Designing a minibinder against a helical surface of SdhE

A surface that mixes oily and polar groups poses a chemical problem: a binder has to cover the nonpolar parts while compensating any polar groups that it takes away from water. The site on the FAD assembly factor SdhE from Anaplasmataceae was of this kind, with aromatic rings and leucines set among serines, histidines, an asparagine and acidic residues. The structures and outcomes here were computed rather than measured, so every effect on binding should be read as a prediction.

The target sequence was: MNELLVKRKKLLYRSLHRGCKEMDIILGNFASHYIHLLSSEDIDKYETIVSTNDHQLYKYIIGQDPIPQYLDNSIMKNIISFNESLVRSKLLA

The starting binder, 65 residues long, was: SEEEEEDLYNLYEASHRIQEALKENPSKEAKEKALKKAEKLAKKAMDKGQAEIFLELFRRFIEEQ

Co-folded model of the target and the binder:
């Protein structure tokens, strides 16, 4: 069964098709770089994050609101670090 | 850029080949060699922060294999 492959494809699609432009950029680029490299454990962490509504998630990523415990994992830290790099790249360009 | 796209392609191709090779030889030595190769390619294809994320994820990915 290609359960993991199907999950990766669904998560990539969900990452690229968010409800707002900022989240499309952040999650879409993150998934485009890394989705095929996520272990099964990391996929579960990412799925939980992607299932969070954009308004709340954006606030967590930019540090406006504290990250709730159920989202406070290594993948969330990777997304925050990735966004900092993405923002830095746009400013330098 | 065309060069950046080629470097990313090479990185993902190498990652796939490493994954396949580790199925046959999942030794500690083979995994260490794989990580060093992946590190070199990632640093060429990505900025430092992105490469660090790649390697963190890749390490867990190959350990799961």
């Amino acid at each position: 069964m290609n359960e993991l492959l199907v999950k990766r494809k669904k998560l990539l699609y969900r990452s690229l098709h968010r409800g707002c432009k900022e989240m499309d950029i952040i999650l879409g680029n993150f998934a485009s770089h890394y989705i095929h490299l996520l272990s099964s454990e990391d996929i579960d962490k990412y799925e939980t994050i992607v299932s969070t509504n954009d308004h709340q998630l954006y606030k967590y990523i930019i540090g406006q609101d504290p990250i709730p415990q159920y989202l406070d994992n290594s993948i969330m830290k990777n997304i925050i670090s990735f966004n900092e790099s993405l923002v830095r790249s746009k400013l330098l360009a | 850029s065309e060069e950046e796209e080629e470097d990313l392609y090479n990185l993902y191709e190498a990652s796939h080949r490493i994954q396949e090779a580790l199925k046959e030889n999942p030794s500690k030595e083979a995994k260490e060699k794989a990580l060093k190769k992946a590190e070199k390619l990632a640093k060429k294809a990505m900025d430092k922060g992105q490469a660090e994320i790649f390697l963190e994820l890749f390490r867990r990915f190959i350990e799961e294999q």

The starting binder met the target mainly through its third helix, whose Ile53, Phe54, Leu57 and Phe61 lay against a patch that included target Tyr34, Leu37, Leu38 and Phe82. Each design carried a single mutation of the best binder so far, called the incumbent, and was compared with it.

When glutamine was introduced in place of binder Ile53, predicted binding was greatly weakened. The isoleucine had rested against target Tyr34, Asn78, Ser81 and Phe82, whereas the mutant could not be placed reliably on the target. A polar amide was probably a poor substitute for hydrocarbon beside those aromatic rings.

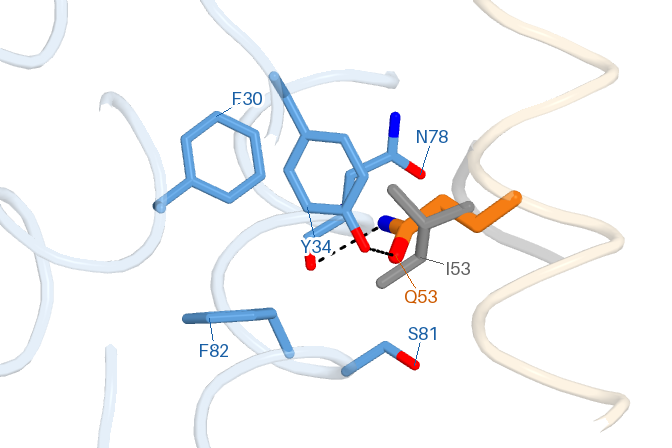
Glutamine (orange) in place of binder Ile53 (gray), with target residues in blue, including Tyr34, Asn78 and Phe82. Dashes in these pictures mark polar contacts in a single prediction; the text follows the consensus of the predictions, so the two can differ.

Methionine in place of binder Ile53 lowered predicted binding. It kept the isoleucine's neighbors and also reached target Phe30, but elsewhere binder Asp47 lost its hydrogen bond to target Ser85, and binder Gln50 left target Phe82. The longer, more flexible chain may have fitted less neatly than the branched one, despite its added reach.

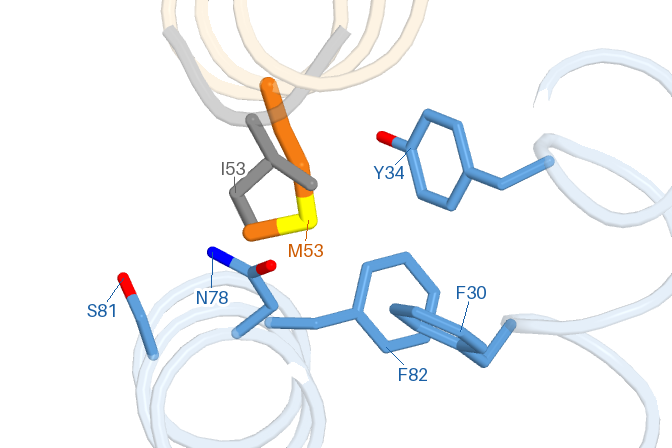
Methionine in place of binder Ile53, with target Phe30, Tyr34, Asn78, Ser81 and Phe82.

Against the target, leucine in place of binder Tyr12 made for an essentially unchanged binder in the prediction. The tyrosine, on the first helix, had formed a hydrogen bond to the backbone of target His33, while leucine only grazed target Ser32 and His33. That bond apparently counted for little in this setting, and the starting design remained the incumbent.

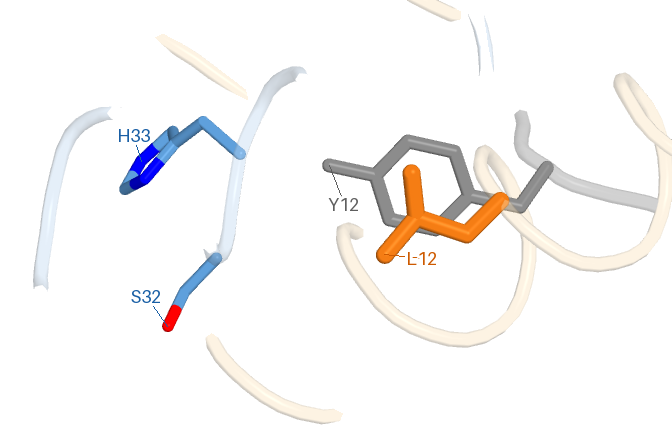
Leucine in place of binder Tyr12, with target Ser32 and His33.

Owing to phenylalanine in place of binder Gln50, the modeled complex strengthened greatly. This third-helix position kept its backbone hydrogen bond with target Tyr34 and its contact with target Phe82, and the ring also covered target Ser85 and Leu86. An aromatic ring plausibly buried this largely nonpolar surface better than an amide could. Binder Asp47 lost its bond to target Ser85, while binder Arg60 gained one to target Asn78 and binder Glu64 gained one to the backbone of target Glu41. The design became the incumbent, and Phe50 was carried forward.

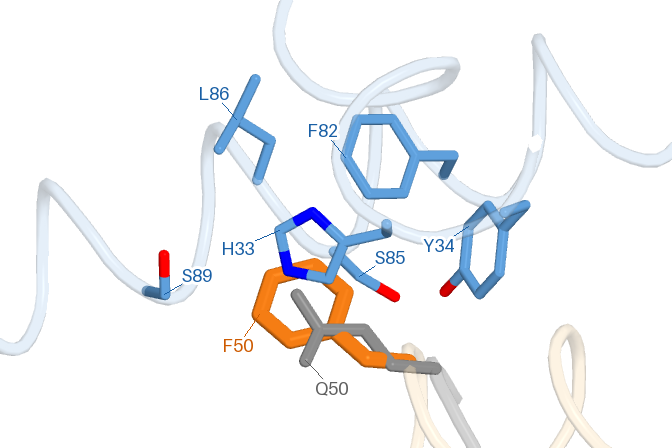
Phenylalanine in place of binder Gln50, with target residues including Tyr34, Phe82, Ser85 and Leu86.

When phenylalanine was introduced in place of the incumbent's His16, computed binding was sharply weakened. This first-helix histidine had made no lasting contact with the target, and the new ring merely brushed target His36. Although the first helix picked up contacts elsewhere, binder Tyr12 lost its bond to target His33, and binder Phe54 came away from target Tyr34. The harm may therefore have been indirect.

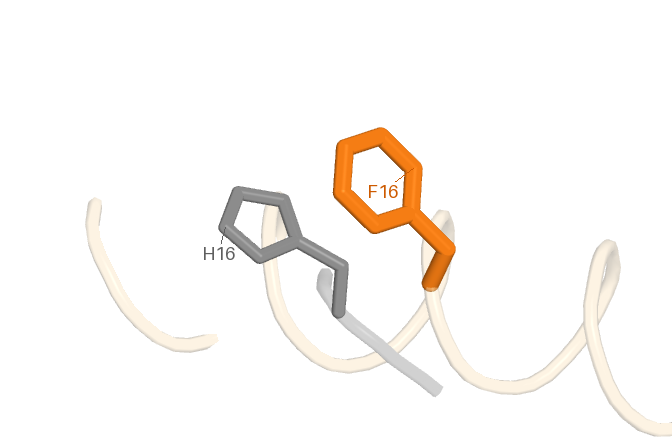
Phenylalanine in place of binder His16, with no target residue near enough to be drawn.

Tryptophan in place of binder Phe61 raised predicted binding. Both rings, late in the third helix, lay against target Leu37 and Ser39, and the only new contact was between binder Tyr12 and target His36. The larger indole may have covered the same patch more fully, though the contacts did not establish this. The new incumbent carried both Phe50 and Trp61.

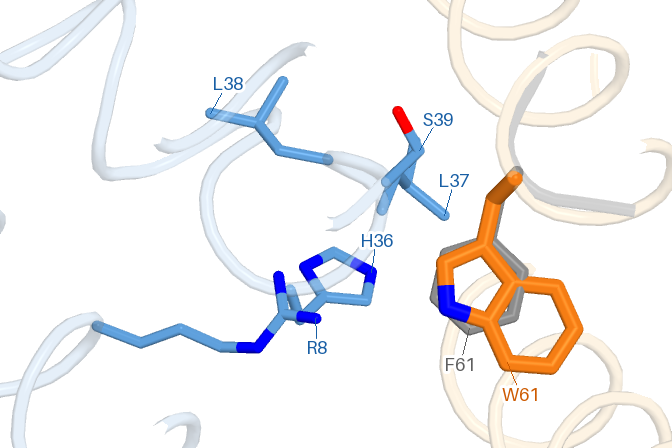
Tryptophan in place of binder Phe61, with target Arg8, His36, Leu37, Leu38 and Ser39.

Against the target, alanine in place of binder Leu57 made for a far worse predicted binder. The leucine had sat in the middle of the third helix's binding face, against target Tyr34 and Leu38, and without it no dependable binding arrangement emerged. A methyl group presumably left a hollow that the leucine had filled.

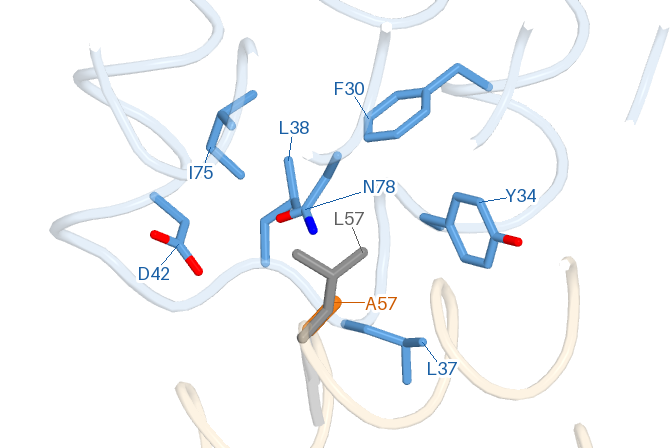
Alanine in place of binder Leu57, laid onto the earlier design's pose, with target residues including Tyr34, Leu37 and Leu38.

Owing to glutamate in place of binder Gln19, the modeled complex weakened greatly. In the incumbent, this first-helix glutamine formed a hydrogen bond to the backbone of target His36, whereas glutamate found no stable partner. The two are nearly the same shape, but an amide can donate a hydrogen bond and a carboxylate cannot, which may explain the loss.

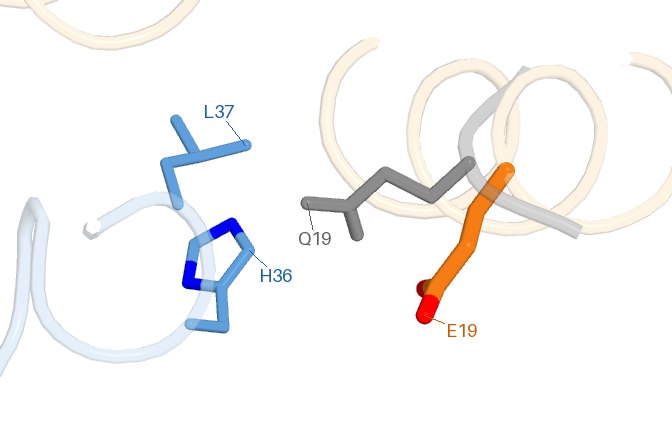
Glutamate in place of binder Gln19, with target His36 and Leu37.

When glutamine was introduced in place of the incumbent's Tyr12, predicted binding was much weakened. The tyrosine had bonded to the backbone of target His33 and leaned on target His36. Glutamine looked well connected, touching both histidines and forming hydrogen bonds to target His33 and the backbone of target Ser32. However, binder Phe54 parted from target Tyr34, and binder Trp61 from target Ser39. New polar contacts at the edge seemingly did not repay poorer packing along the third helix.

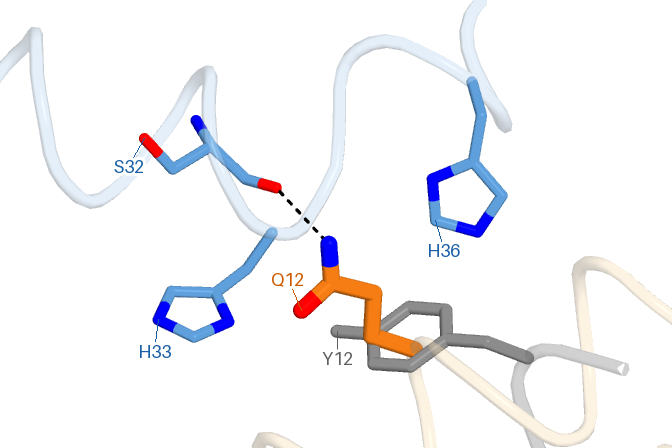
Glutamine in place of binder Tyr12, with target Ser32, His33 and His36.

Leucine in place of binder Arg60 lowered predicted binding steeply. From the third helix, the arginine had formed a salt bridge with target Asp42 and a hydrogen bond with target Asn78. The mutant had no trustworthy placement on the target, probably because a short hydrocarbon offered these polar groups neither a positive charge nor a donor.

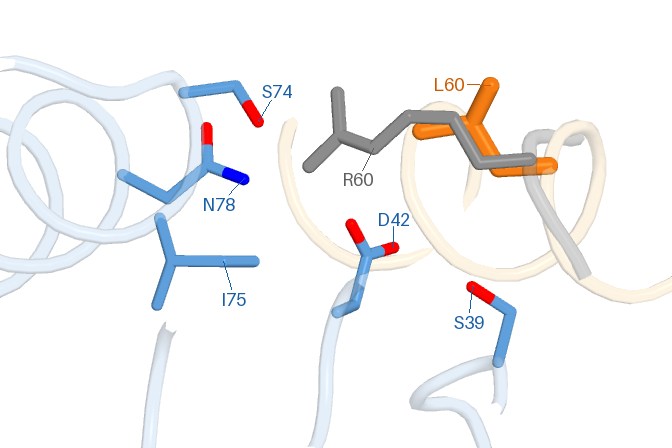
Leucine in place of binder Arg60, with target residues including Asp42 and Asn78.

Against the target, alanine in place of binder Ile53 made for a much worse binder in the model. The incumbent's isoleucine touched target Tyr34, Ser81 and Phe82, of which alanine reached only Tyr34. Taken with glutamine and methionine, this suggested that the position required a particular size and shape as well as nonpolar character.

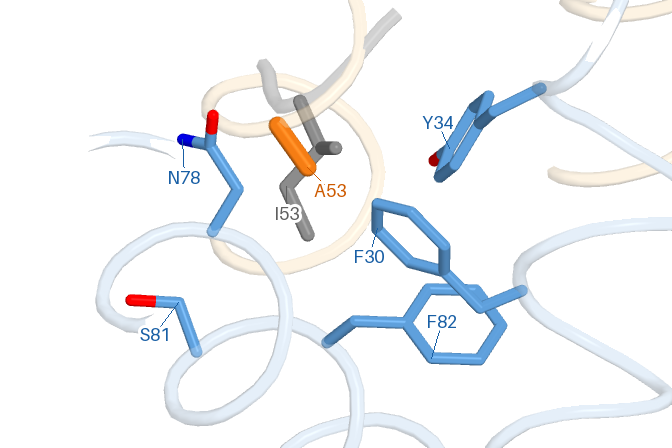
Alanine in place of binder Ile53, with target residues including Tyr34, Ser81 and Phe82.

Owing to leucine in place of binder Glu56, the computed complex weakened severely. The glutamate, on the third helix, had formed a hydrogen bond with target Asn78, which leucine scarcely reached. A close approach of like charges between binder Glu64 and target Glu41 also disappeared, but any relief was apparently outweighed by the loss of the polar contact.

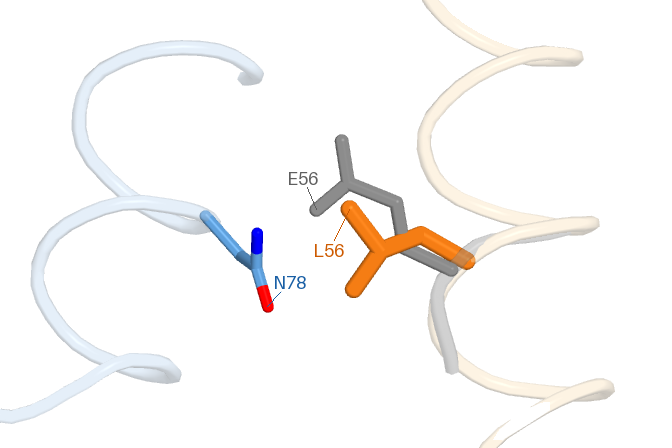
Leucine in place of binder Glu56, with target Asn78.

When leucine was introduced in place of the incumbent's Phe58, expected binding was greatly weakened. Either side chain at this third-helix position touched target Leu37, so the local contacts did not explain the result. Elsewhere, alongside some gains, binder Tyr12 lost its bond to target His33, binder Phe50 left target Leu86, and binder Trp61 left target Ser39. The ring may have helped to brace the wider binding face.

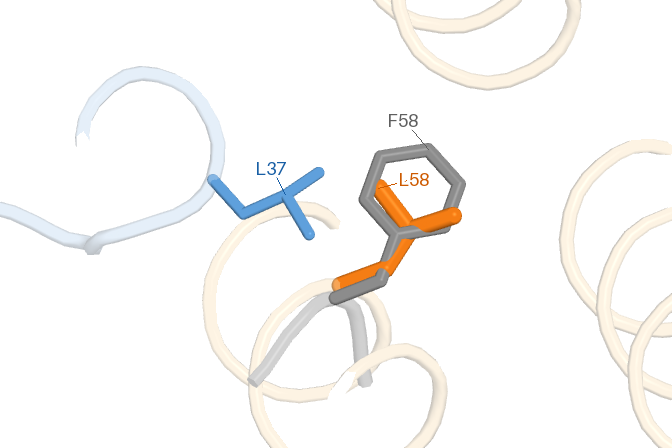
Leucine in place of binder Phe58, with target Leu37.

Asparagine in place of binder Phe54 lowered predicted binding drastically. The phenylalanine had extended from the third helix onto target Tyr34 and Leu37, and the mutant yielded no convincing bound structure. A small polar amide was presumably unable to cover the nonpolar surface that the ring had shielded from water.

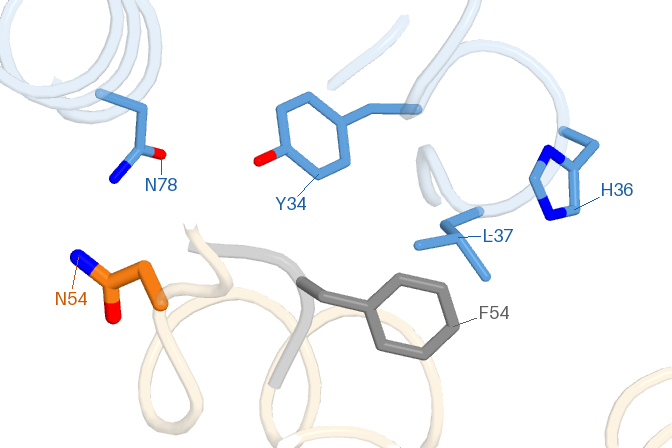
Asparagine in place of binder Phe54, laid onto the earlier design's pose, with target Tyr34, His36, Leu37 and Asn78.

Against the target, tyrosine in place of binder Gln19 made for a far poorer predicted binder. The hydrogen bond to the backbone of target His36 vanished, and the ring made no persistent contact. Unlike glutamate, tyrosine can donate a hydrogen bond, so the two mutations together suggested that the reach and geometry of glutamine mattered too.

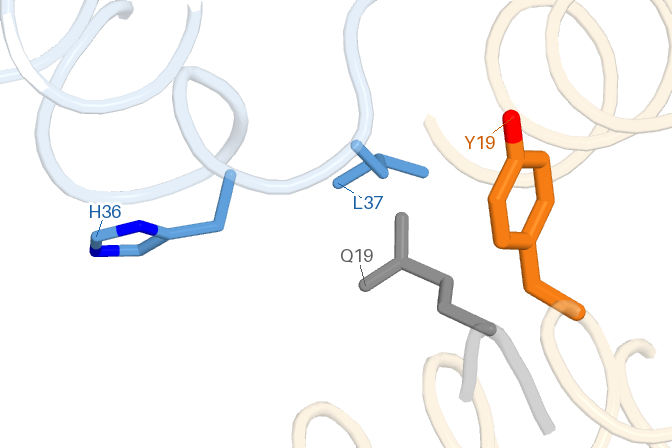
Tyrosine in place of binder Gln19, with target His36 and Leu37.

Owing to leucine in place of binder Tyr12, now alongside Phe50 and Trp61, the modeled complex weakened. Leucine kept the contact with target His36 but lost the bond to the backbone of target His33, and a new bond from binder Ser15 to target His36 evidently did not compensate. The same mutation had been neutral in the starting design, so the value of a residue appeared to depend on the interface around it.

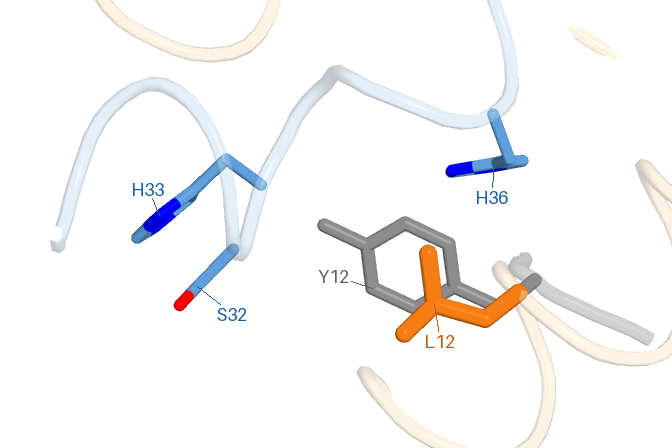
Leucine in place of binder Tyr12, with target Ser32, His33 and His36.

When leucine was introduced in place of the incumbent's Glu64, predicted binding was severely weakened. At the end of the third helix, the glutamate had lain against target Ser39 and Ser40, with hydrogen bonds to the Ser40 side chain and to the backbone of target Ser40 and Glu41. Leucine only skimmed target Ser39, and the binder shifted on the target. Those bonds probably anchored the helix end and were worth more than any repulsion from target Glu41.

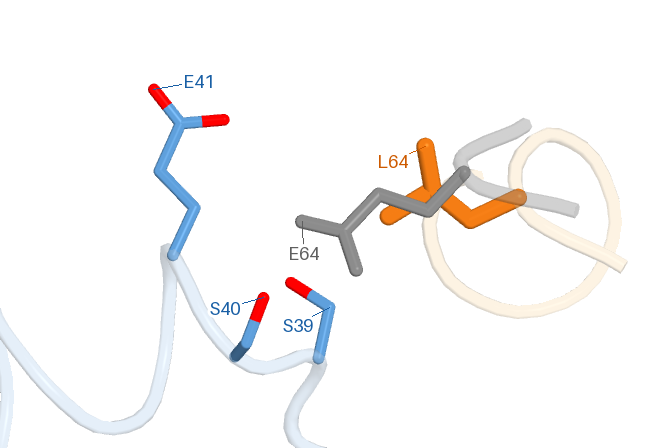
Leucine in place of binder Glu64, with target Ser39, Ser40 and Glu41.

Tyrosine in place of binder Phe50 lowered predicted binding. It preserved the backbone hydrogen bond with target Tyr34 and the packing against target Phe82 and Ser85, but no longer touched target Leu86. The added hydroxyl gained no hydrogen bond to the target and may have been unwelcome beside the leucine.

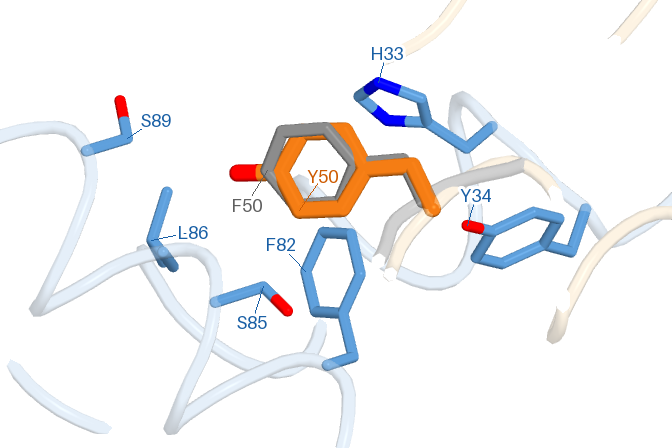
Tyrosine in place of binder Phe50, with target residues including Tyr34, Phe82, Ser85 and Leu86.

The best design overall carried phenylalanine in place of Gln50 and tryptophan in place of Phe61. It was predicted to bind far better than the starting design, and its interface was modeled with confidence.

Its sequence was: SEEEEEDLYNLYEASHRIQEALKENPSKEAKEKALKKAEKLAKKAMDKGFAEIFLELFRRWIEEQ

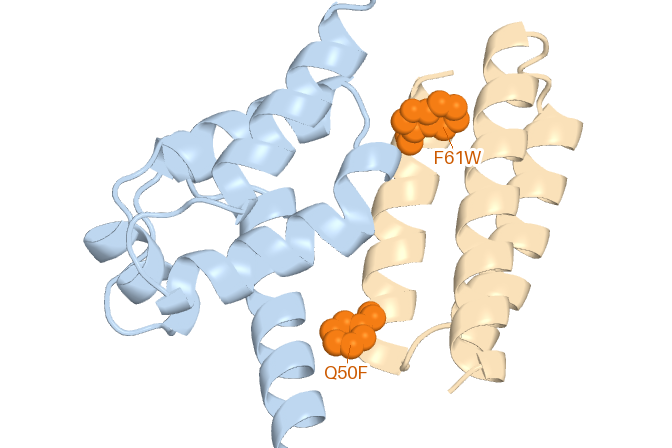
The whole final complex, with the target in pale blue, the binder in pale orange, and binder Phe50 and Trp61 as orange spheres.

The predictions favored a binder whose third helix presented large, well-fitted nonpolar side chains. These were phenylalanine at position 50 against target Phe82 and Leu86, isoleucine at 53 and leucine at 57 against target Tyr34, and phenylalanines at 54 and 58 with tryptophan at 61 around target Leu37. Around that core they favored specific polar partners: binder Arg60 for target Asp42, binder Glu56 and Arg60 for target Asn78, and binder Glu64 for target Ser40 and the adjoining backbone. On the first helix, binder Tyr12 and Gln19 were preferred for reaching the backbone of target His33 and His36, respectively.

The predictions disfavored smaller or more polar side chains in the core, leucine in place of the polar anchors, and new bulky rings at binder positions 16 and 19. The modeled gains came from larger aromatic side chains at positions that already faced nonpolar target surface, with the main polar anchors left in place.